Designing a minibinder against a Streptomyces 3'-5' exonuclease

The target is a 3'-5' exonuclease from an unclassified Streptomyces, and the sequence used may represent a single domain of the protein.

The site combines strand residues (Arg75 to Val77 and Glu104 to Asp107), helical residues (Ala108, Pro110, Val111, His114, Trp115, Leu148 and Asn149) and loop residues, including Met1 and the tail from Leu151 to Thr154. The binder is an 89-residue helical minibinder. All structures and binding effects described here are computational predictions, with no experimental measurements behind them.

Target sequence: MCVINIQTTGLHHPRAIHIAVCTPDSVLLNTLINPRQQIEPAATRLHRHTRYTLRNAPVFGDVCPLLADTLQGRRCVTYNLPFTRHVLHHELTRLSRHRQFAAEWADAMPVVAHWTGLWSARHGTYRNQRLDGPHEARSKCEALIHKLNQLSTTG

Starting binder: MSFFFFFFSRRARFRGRGAASDDDRRFFTKLAKLFDRFPPKSVVSILNFMIFVFPPDFKEFFERLLRRLSRRIDSSAYSSLFRKLLRRR

Predicted complex (target, then binder):
């Protein structure tokens, strides 16, 4: 299994600017990506990247073969799977590639919500929790691994 | 004790018939009691995720856990989780 985090250009038509794939023991992939798109100011305020700072990073098409190899045959965990799938689907569509990555996926966000147990009567579900750490893809992978480890600690 | 650490450190033990120990029994009891504290929907959500994450070496562990919790979860959800467990490679 592995954990993946993707930082993006923002919420509207998001493109990847940073991808990290980690296990509890190692970093399998950690790369910046040139989105070839303007980055929403709100996103830059969080992760501090601009189109200029990323201008020499590989484009998604350059990263895609390595990402595919990294994810091949793995069970992948992410935080907010609908968003992660949306970003990856959008990027693959831009490359005219319609095959999804050969990975199985799970979302930790509802699991963390259920484990934490803070009910929202307004929404009729458990409150999603914010993931700790800076808005940086490797740090977010480590934060998720740490969060899952904390949940399972009984002492 | 972390569930991730426990399962990774016990992986080889659950492959053999003689792998069970007092630590394994204590861990099972502790986890089962923890699940007794969750609402049924939360049990289903968390178990579904754990079966996804942990190695298939733990099929028997999760089978016993599912049977222990079967009275607390919907029969449809139980069947779905059990099928998912049996299909783990």
């Amino acid at each position: 299994m592995c954990v993946i985090n993707i930082q993006t250009t923002g919420l509207h038509h998001p493109r990847a600017i940073h991808i990290a794939v980690c296990t509890p023991d190692s970093v399998l992939l950690n790369t910046l990506i040139n989105p070839r798109q303007q980055i929403e100011p709100a996103a830059t305020r969080l992760h501090r990247h601009t189109r200029y700072t990323l201008r020499n990073a590989p484009v998604f098409g350059d990263v895609c073969p390595l990402l595919a190899d990294t994810l091949q045959g793995r069970r992948c965990v992410t935080y907010n799977l609908p968003f992660t799938r949306h970003v990856l689907h959008h990027e693959l569509t831009r490359l005219s590639r319609h095959r999804q990555f050969a990975a199985e996926w799970a979302d930790a966000m509802p699991v963390v919500a259920h484990w934490t147990g803070l009910w929202s009567a307004r929404h009729g579900t458990y409150r999603n929790q914010r993931l700790d750490g800076p808005h940086e893809a490797r740090s977010k992978c480590e934060a998720l691994i740490h969060k899952l480890n904390q949940l399972s600690t009984t002492g | 004790m972390s569930f991730f650490f426990f399962f990774f450190s016990r992986r080889a033990r659950f492959r053999g018939r003689g792998a069970a120990s007092d630590d394994d029994r204590r861990f099972f009891t502790k986890l089962a009691k923890l699940f007794d504290r969750f609402p049924p929907k939360s049990v289903v959500s968390i178990l579904n995720f754990m079966i996804f994450v942990f190695p298939p070496d733990f099929k028997e562990f999760f089978e016993r856990l599912l049977r222990r919790l079967s009275r607390r979860i919907d029969s449809s959800a139980y069947s779905s989780l059990f099928r998912k467990l049996l299909r783990r490679r």

Mutations are always in the binder. Each variant is built on the running best and compared with it, beginning with the starting design.

1. S2P+F52R+R88Y. Binder Ser2 hydrogen-bonds to target Asn149 and Ser152, Phe52 lies against target Arg75 and Glu104 to Ala106, and Arg88 sits near the like charge of Arg75. Predicted affinity falls sharply. Pro2 loses the hydrogen bonds, Tyr88 only grazes Arg75, and Arg52 makes backbone hydrogen bonds but none of the ring's packing. Replacing an aromatic ring with a positive charge beside target Arg75 is a plausible cause, though the other mutations may contribute.

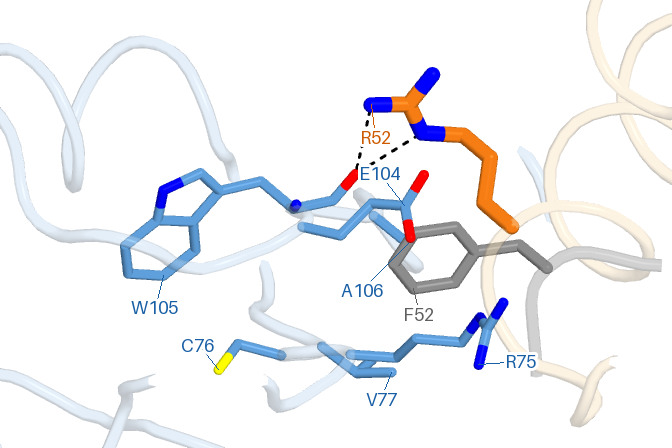
F52R beside target Arg75 to Val77 and Glu104 to Ala106, with the old side chain gray, the new one orange and target residues blue. Only one of the repeated predictions is pictured each time, with dashes for its possible hydrogen bonds; the description keeps to bonds found in a majority of the models.

2. F3M+F38E. Binder Phe3 touches target Ser152 and forms a backbone hydrogen bond with it, while Phe38 rests on target Trp115. The result is a large predicted loss. The binder shifts, Met3 finds no lasting contact, and Glu38 merely brushes target His114 and Tyr126. A carboxylate is probably a poor substitute for a nonpolar group against the tryptophan ring.

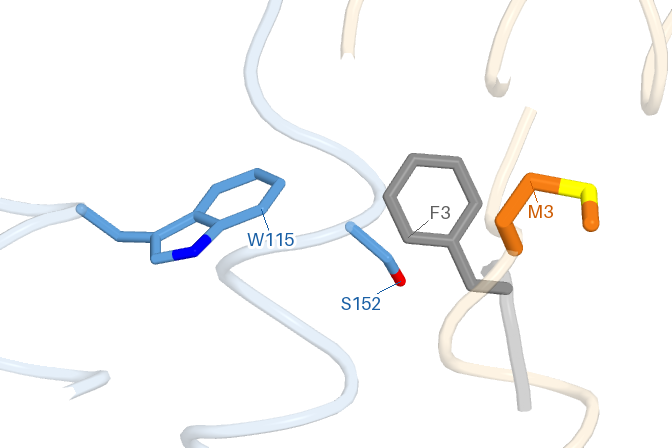
F3M, shown with target Trp115 and Ser152.

3. F3L+A32V. Binder Phe3 contacts target Ser152, and Ala32 has no regular partner on the target. The pair is predicted to be neutral and is not kept. Leu3 preserves the packing and backbone bonding at Ser152, and Val32 stays out of the interface. Position 3 therefore does not appear to need an aromatic ring.

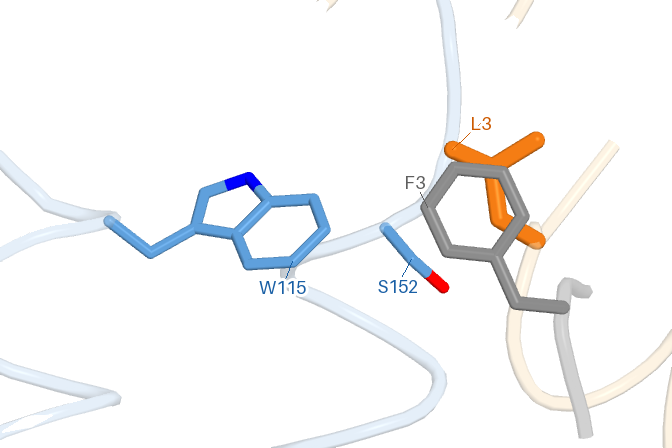
F3L, shown with target Trp115 and Ser152.

4. F4Y+I46V+F52A. Binder Phe4 touches target Leu148, Ile46 meets target His114 and Trp115, and Phe52 covers the strands around target Arg75 and Trp105. This combination is predicted to be severely damaging. No reliable binding arrangement emerges, so the new contacts cannot be described. Trimming two hydrophobic side chains while adding a hydroxyl to a third may remove too much nonpolar contact.

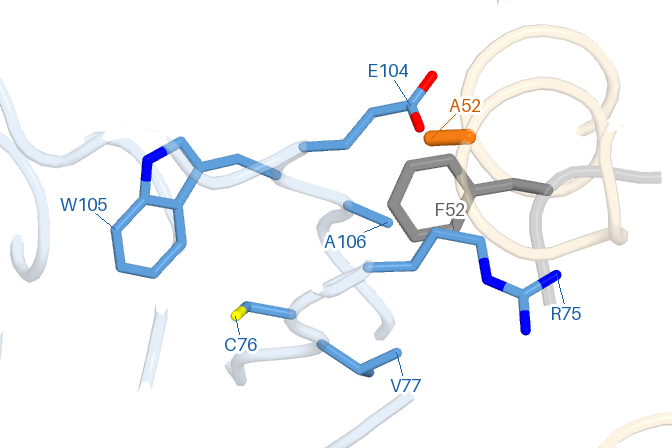
F52A, shown with target Arg75 to Val77 and Glu104 to Ala106.

5. F3L+S45I. Binder Phe3 sits at target Ser152, and Ser45 lies against target His114. Predicted affinity rises, and this variant becomes the running best. Leu3 now reaches target Trp115 as well as Ser152, while Ile45 touches target Val111 in addition to His114. The larger, nonpolar isoleucine probably covers this helix better than serine does. The neutral result with F3L in variant 3 points toward S45I, although that mutation is never tested alone.

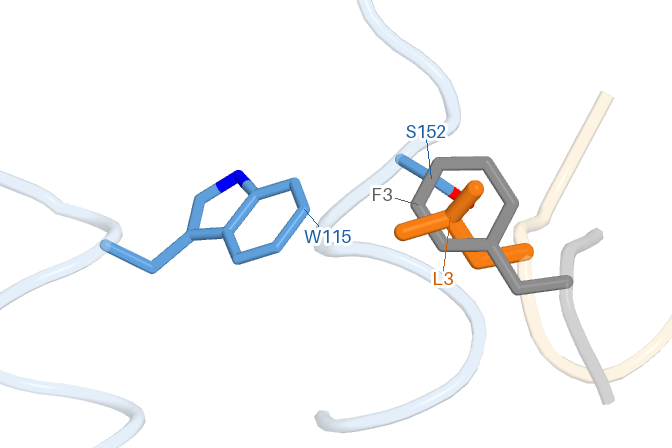
F3L, with target Trp115 and Ser152 drawn nearby.

6. F4L+L34F+F52S. Binder Phe4 contacts target Leu148 and Asn149, Leu34 rests on target Trp115, and Phe52 spans the target strands. The set is predicted to be deleterious. Leu4 still meets Leu148 and Phe34 still meets Trp115, but Ser52 only skims target Arg75 and Ala106. The lost aromatic cover is the likeliest explanation, and a new salt bridge from binder Arg88 to target Glu104 does not make up the difference.

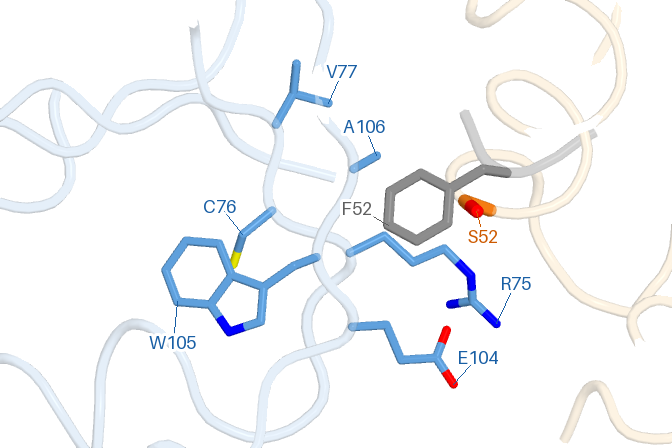
F52S, shown with target Arg75 to Val77 and Glu104 to Ala106.

7. L34F+I46L+F54L. Binder Leu34 and Ile46 both lean on target Trp115, while Phe54 hardly reaches target Arg75. These mutations are predicted to be tolerated, with no clear gain, so the running best stands. Phe34 and Leu46 both keep the Trp115 contact, Phe34 adds target Thr154, and Leu54 remains peripheral. The surface around the tryptophan seems to accept more than one hydrophobic shape.

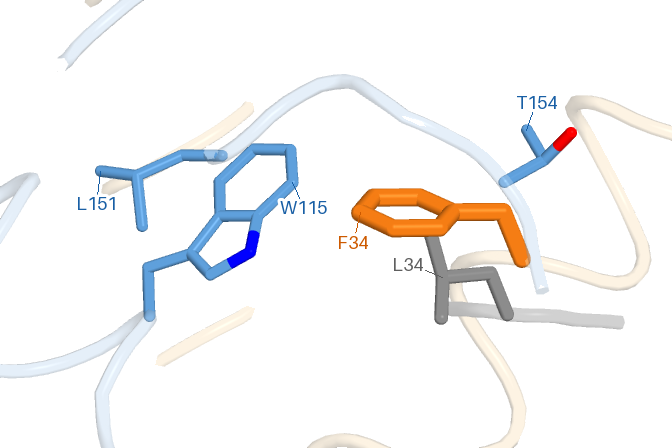
L34F, shown with target Trp115, Leu151 and Thr154.

8. S2E+F5L+R89S. Binder Ser2 hydrogen-bonds to the backbone of target Asn149, Phe5 grazes that same residue, and Arg89 is marginally in touch with target Arg75. Predicted affinity falls. Glu2 lies against target Ser152 and Thr153 without the hydrogen bond, Leu5 settles on Asn149, and Ser89 has no lasting contact. A short hydroxyl side chain may suit the target backbone here better than a long acidic one.

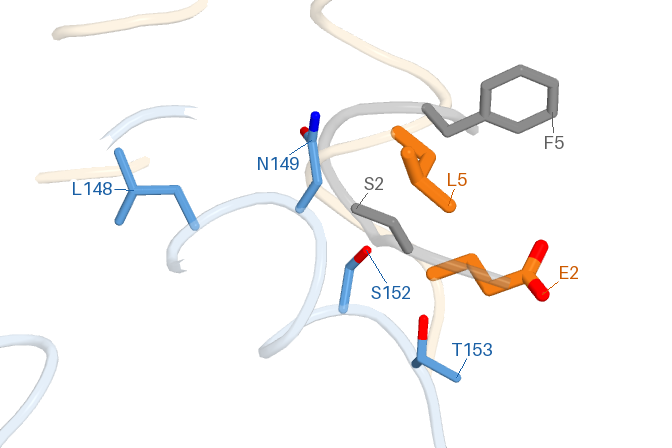
S2E and F5L, shown with target Leu148, Asn149, Ser152 and Thr153.

9. F38E+F54Y+R89Q. Binder Phe38 sits on target Trp115, while Phe54 and Arg89 are at the edge of target Arg75. The variant is predicted to be strongly deleterious. None of the new side chains holds on to the target, and the binder moves, giving up contacts with target Ser152 and Leu148. Both variants carrying F38E shift in this way, which suggests that a negative charge is unwelcome beside Trp115.

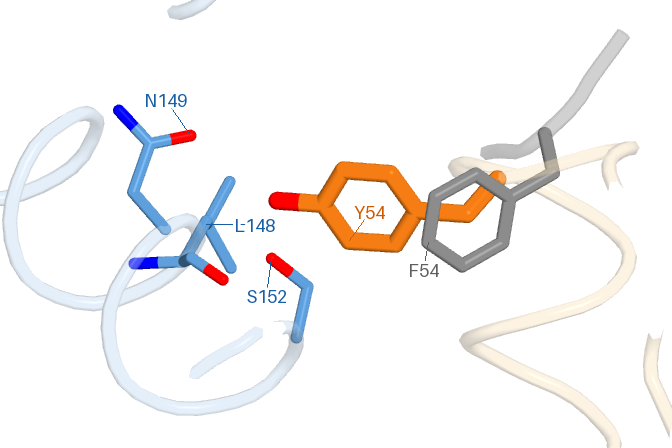
F54Y, with target Leu148, Asn149 and Ser152 drawn.

10. I46A+F49Y. Binder Ile46 contacts target Trp115, and Phe49 sits among target Val77, Ala106, Ala108, Val111 and Leu148. A large predicted loss follows. The complex has no dependable modelled structure. The surroundings of Phe49 are nonpolar and probably offer a tyrosine hydroxyl no good partner, while alanine at 46 would leave Trp115 less covered. Either change could be responsible.

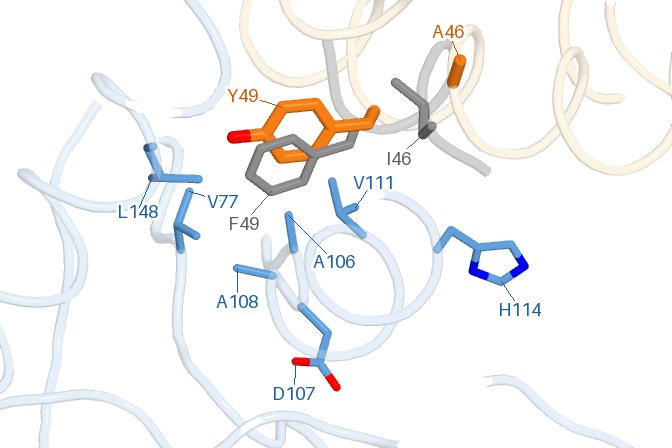
F49Y and I46A, shown with target Val77, Ala106 to Ala108, Val111, His114 and Leu148.

11. F54K+R89N. Binder Phe54 and Arg89 both make only glancing contact with target Arg75. The pair is predicted to be damaging. Lys54 remains at the fringe of Arg75, Asn89 has no regular contact, and binder Leu3 loses its hold on target Ser152. The local contacts do not readily explain the result.

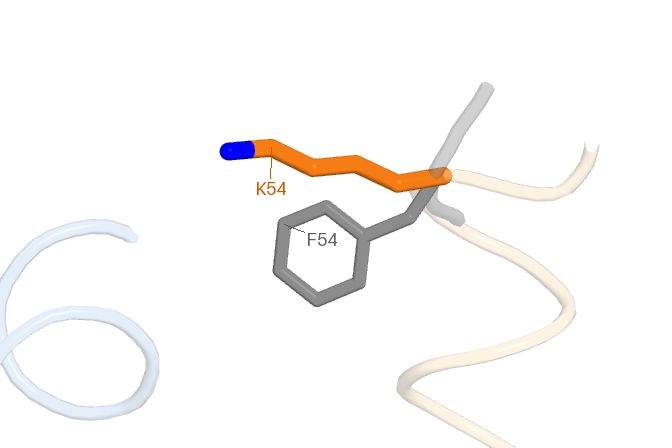
F54K, with no target residue near enough to be drawn.

12. F38W+F49I. Binder Phe38 rests on target Trp115, and Phe49 fills the hydrophobic patch between the target's strands and helices. Predicted affinity falls steeply. Trp38 keeps the Trp115 contact, but Ile49 reaches only target Val77 and Val111, leaving Ala106, Ala108 and Leu148. Hydrophobicity alone seems insufficient at 49, where the length and flat shape of phenylalanine probably matter. The added bulk at 38 may also play a part.

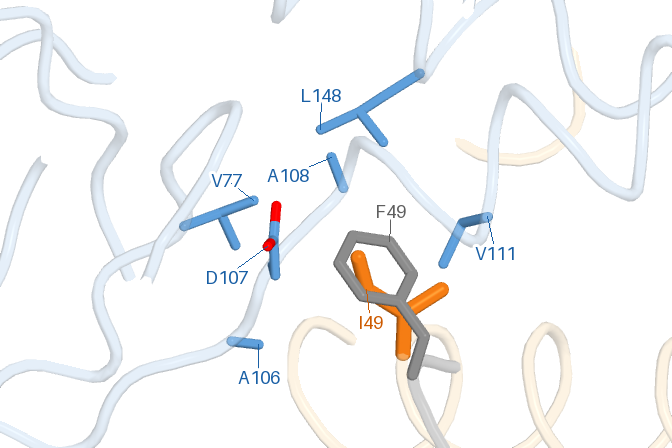
F49I, shown with target Val77, Ala106 to Ala108, Val111 and Leu148.

13. F8Y+K30Q+F38M. Binder Phe8 and Lys30 have no persistent target contacts, while Phe38 lies on target Trp115. The set is predicted to be beneficial and is carried forward as the running best. Tyr8 brushes target Met1, Gln30 packs against and hydrogen-bonds to target Thr153, and Met38 maintains the Trp115 contact. Binder Met1 and Leu3 also form backbone-to-backbone hydrogen bonds with target Thr153 and Leu151, respectively, as Leu3 leaves Ser152. A better grip on the target's tail may explain the gain, but no single mutation can be credited.

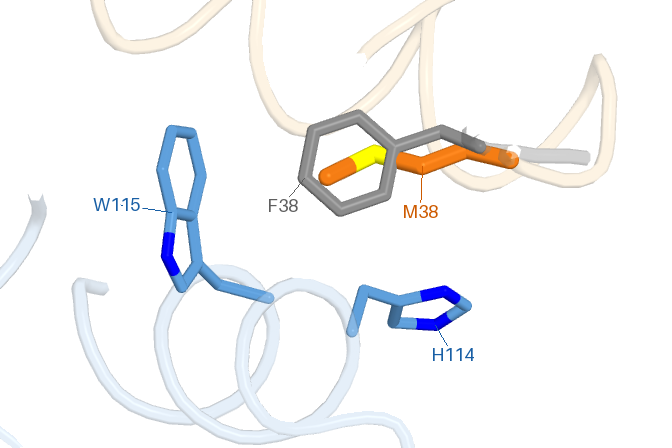
F38M, shown with target His114 and Trp115.

14. M1Q+F35K. Binder Met1 makes backbone hydrogen bonds with target Ser152 and Thr153, and Phe35 lightly touches target Trp115. The outcome is a large predicted loss. Gln1 scarcely reaches Thr153, Lys35 has no stable contact, and binder Leu3 and Phe27 let go of target Leu151 and Thr153. Glutamine has the same backbone as methionine, so the effect is probably indirect. Either polar replacement could disturb the packing that positions the binder against the tail.

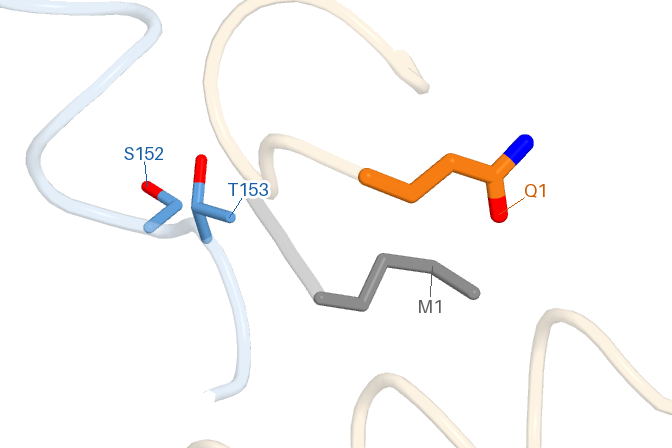
M1Q, shown with target Ser152 and Thr153.

15. L31F+D36N+K41E. Binder Leu31 contacts target Thr153, whereas Asp36 and Lys41 have no steady partners on the target. This variant is predicted to be deleterious. Phe31 meets target Trp115 instead of Thr153, Asn36 stays clear, and Glu41 grazes target His114. The backbone pairing of binder Met1 and Leu3 with the target's tail disappears, perhaps because the larger ring at 31 rearranges this corner.

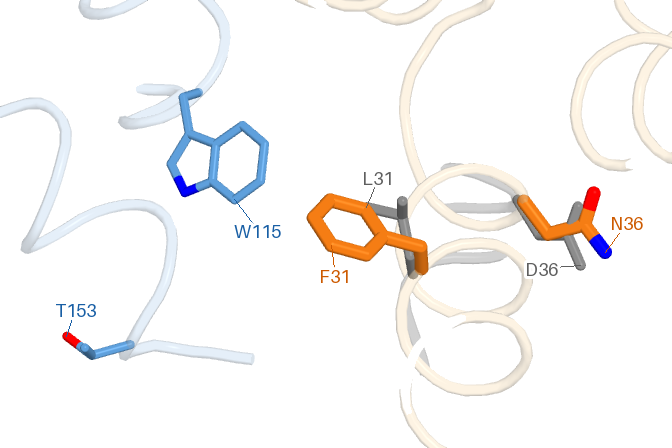
L31F and D36N, shown with target Trp115 and Thr153.

16. Y8L+M38F+F52D. Binder Tyr8 just reaches target Met1, Met38 rests on target Trp115, and Phe52 covers target Arg75 and Glu104 to Ala106. Predicted affinity drops. Leu8 packs against target Met1 and Phe38 against Trp115, but Asp52 retains only the backbone hydrogen bond to Arg75 and forms no salt bridge with it. As with the other replacements at 52, losing the ring's broad contact is a likely cost.

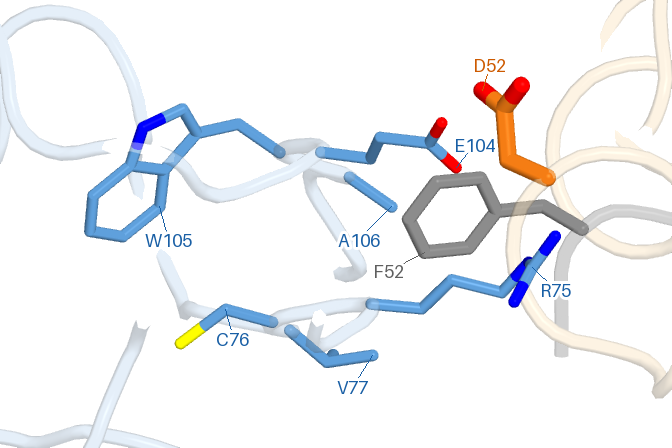
F52D, shown with target Arg75 to Val77 and Glu104 to Ala106.

17. K41E+V53L+K59A. Binder Val53 lightly touches target Met1 and Val77, while Lys41 and Lys59 make no lasting target contact. The combination gives a predicted loss. Glu41 lies against target His114, Leu53 packs on target Met1 and makes a backbone hydrogen bond with Arg75, and Ala59 stays away. Elsewhere, binder Met1, Leu3 and Ile46 lose contacts with target Ser152, Leu151 and His114, respectively. The new contacts may come at the expense of the existing fit, but the cause is unclear.

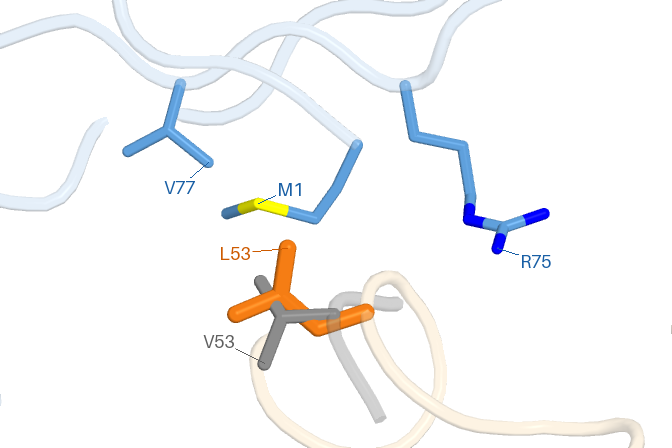
V53L, shown with target Met1, Arg75 and Val77.

The best design overall is variant 13, which carries F3L+F8Y+K30Q+F38M+S45I relative to the start. It is predicted to bind far better than the starting design, and its interface is modelled with confidence.

Final binder: MSLFFFFYSRRARFRGRGAASDDDRRFFTQLAKLFDRMPPKSVVIILNFMIFVFPPDFKEFFERLLRRLSRRIDSSAYSSLFRKLLRRR

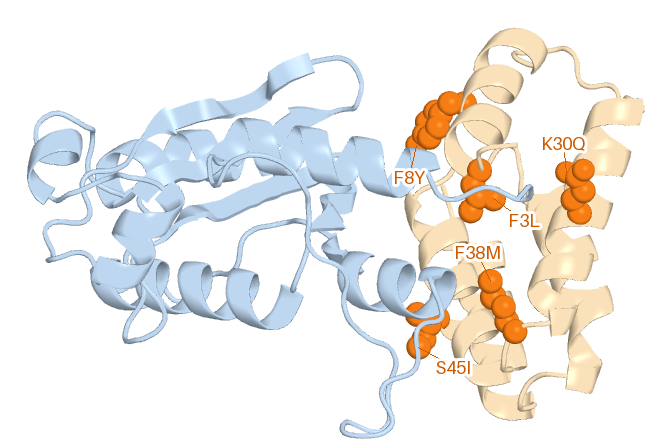
The whole final complex, with the target pale blue, the binder pale orange and the side chains that differ from the start as orange spheres.

The predictions favor a binder with a hydrophobic center built on two phenylalanines. Binder Phe49 fills the patch formed by target Val77, Ala106, Ala108, Val111 and Leu148, and Phe52 covers the strands at target Arg75 and Glu104 to Ala106. Every variant replacing either one has lower predicted affinity, although each also carries other mutations.

Along the target helix bearing Val111, His114 and Trp115, the models prefer substantial nonpolar side chains: leucine at binder position 3, leucine or phenylalanine at 34, methionine or phenylalanine at 38, isoleucine at 45, and isoleucine or leucine at 46. Binder Ser42 adds a hydrogen bond to His114. At the target's C-terminal end, they favor backbone pairing through binder Met1 and Leu3, hydrogen bonds from Ser2 and Gln30, and packing from Phe4, Phe27 and Leu31.

The predictions argue against glutamate at binder position 38, small or charged residues at 52, tyrosine or isoleucine at 49, a smaller side chain at 46, and changes that loosen the binder's hold on target Leu151 to Thr153.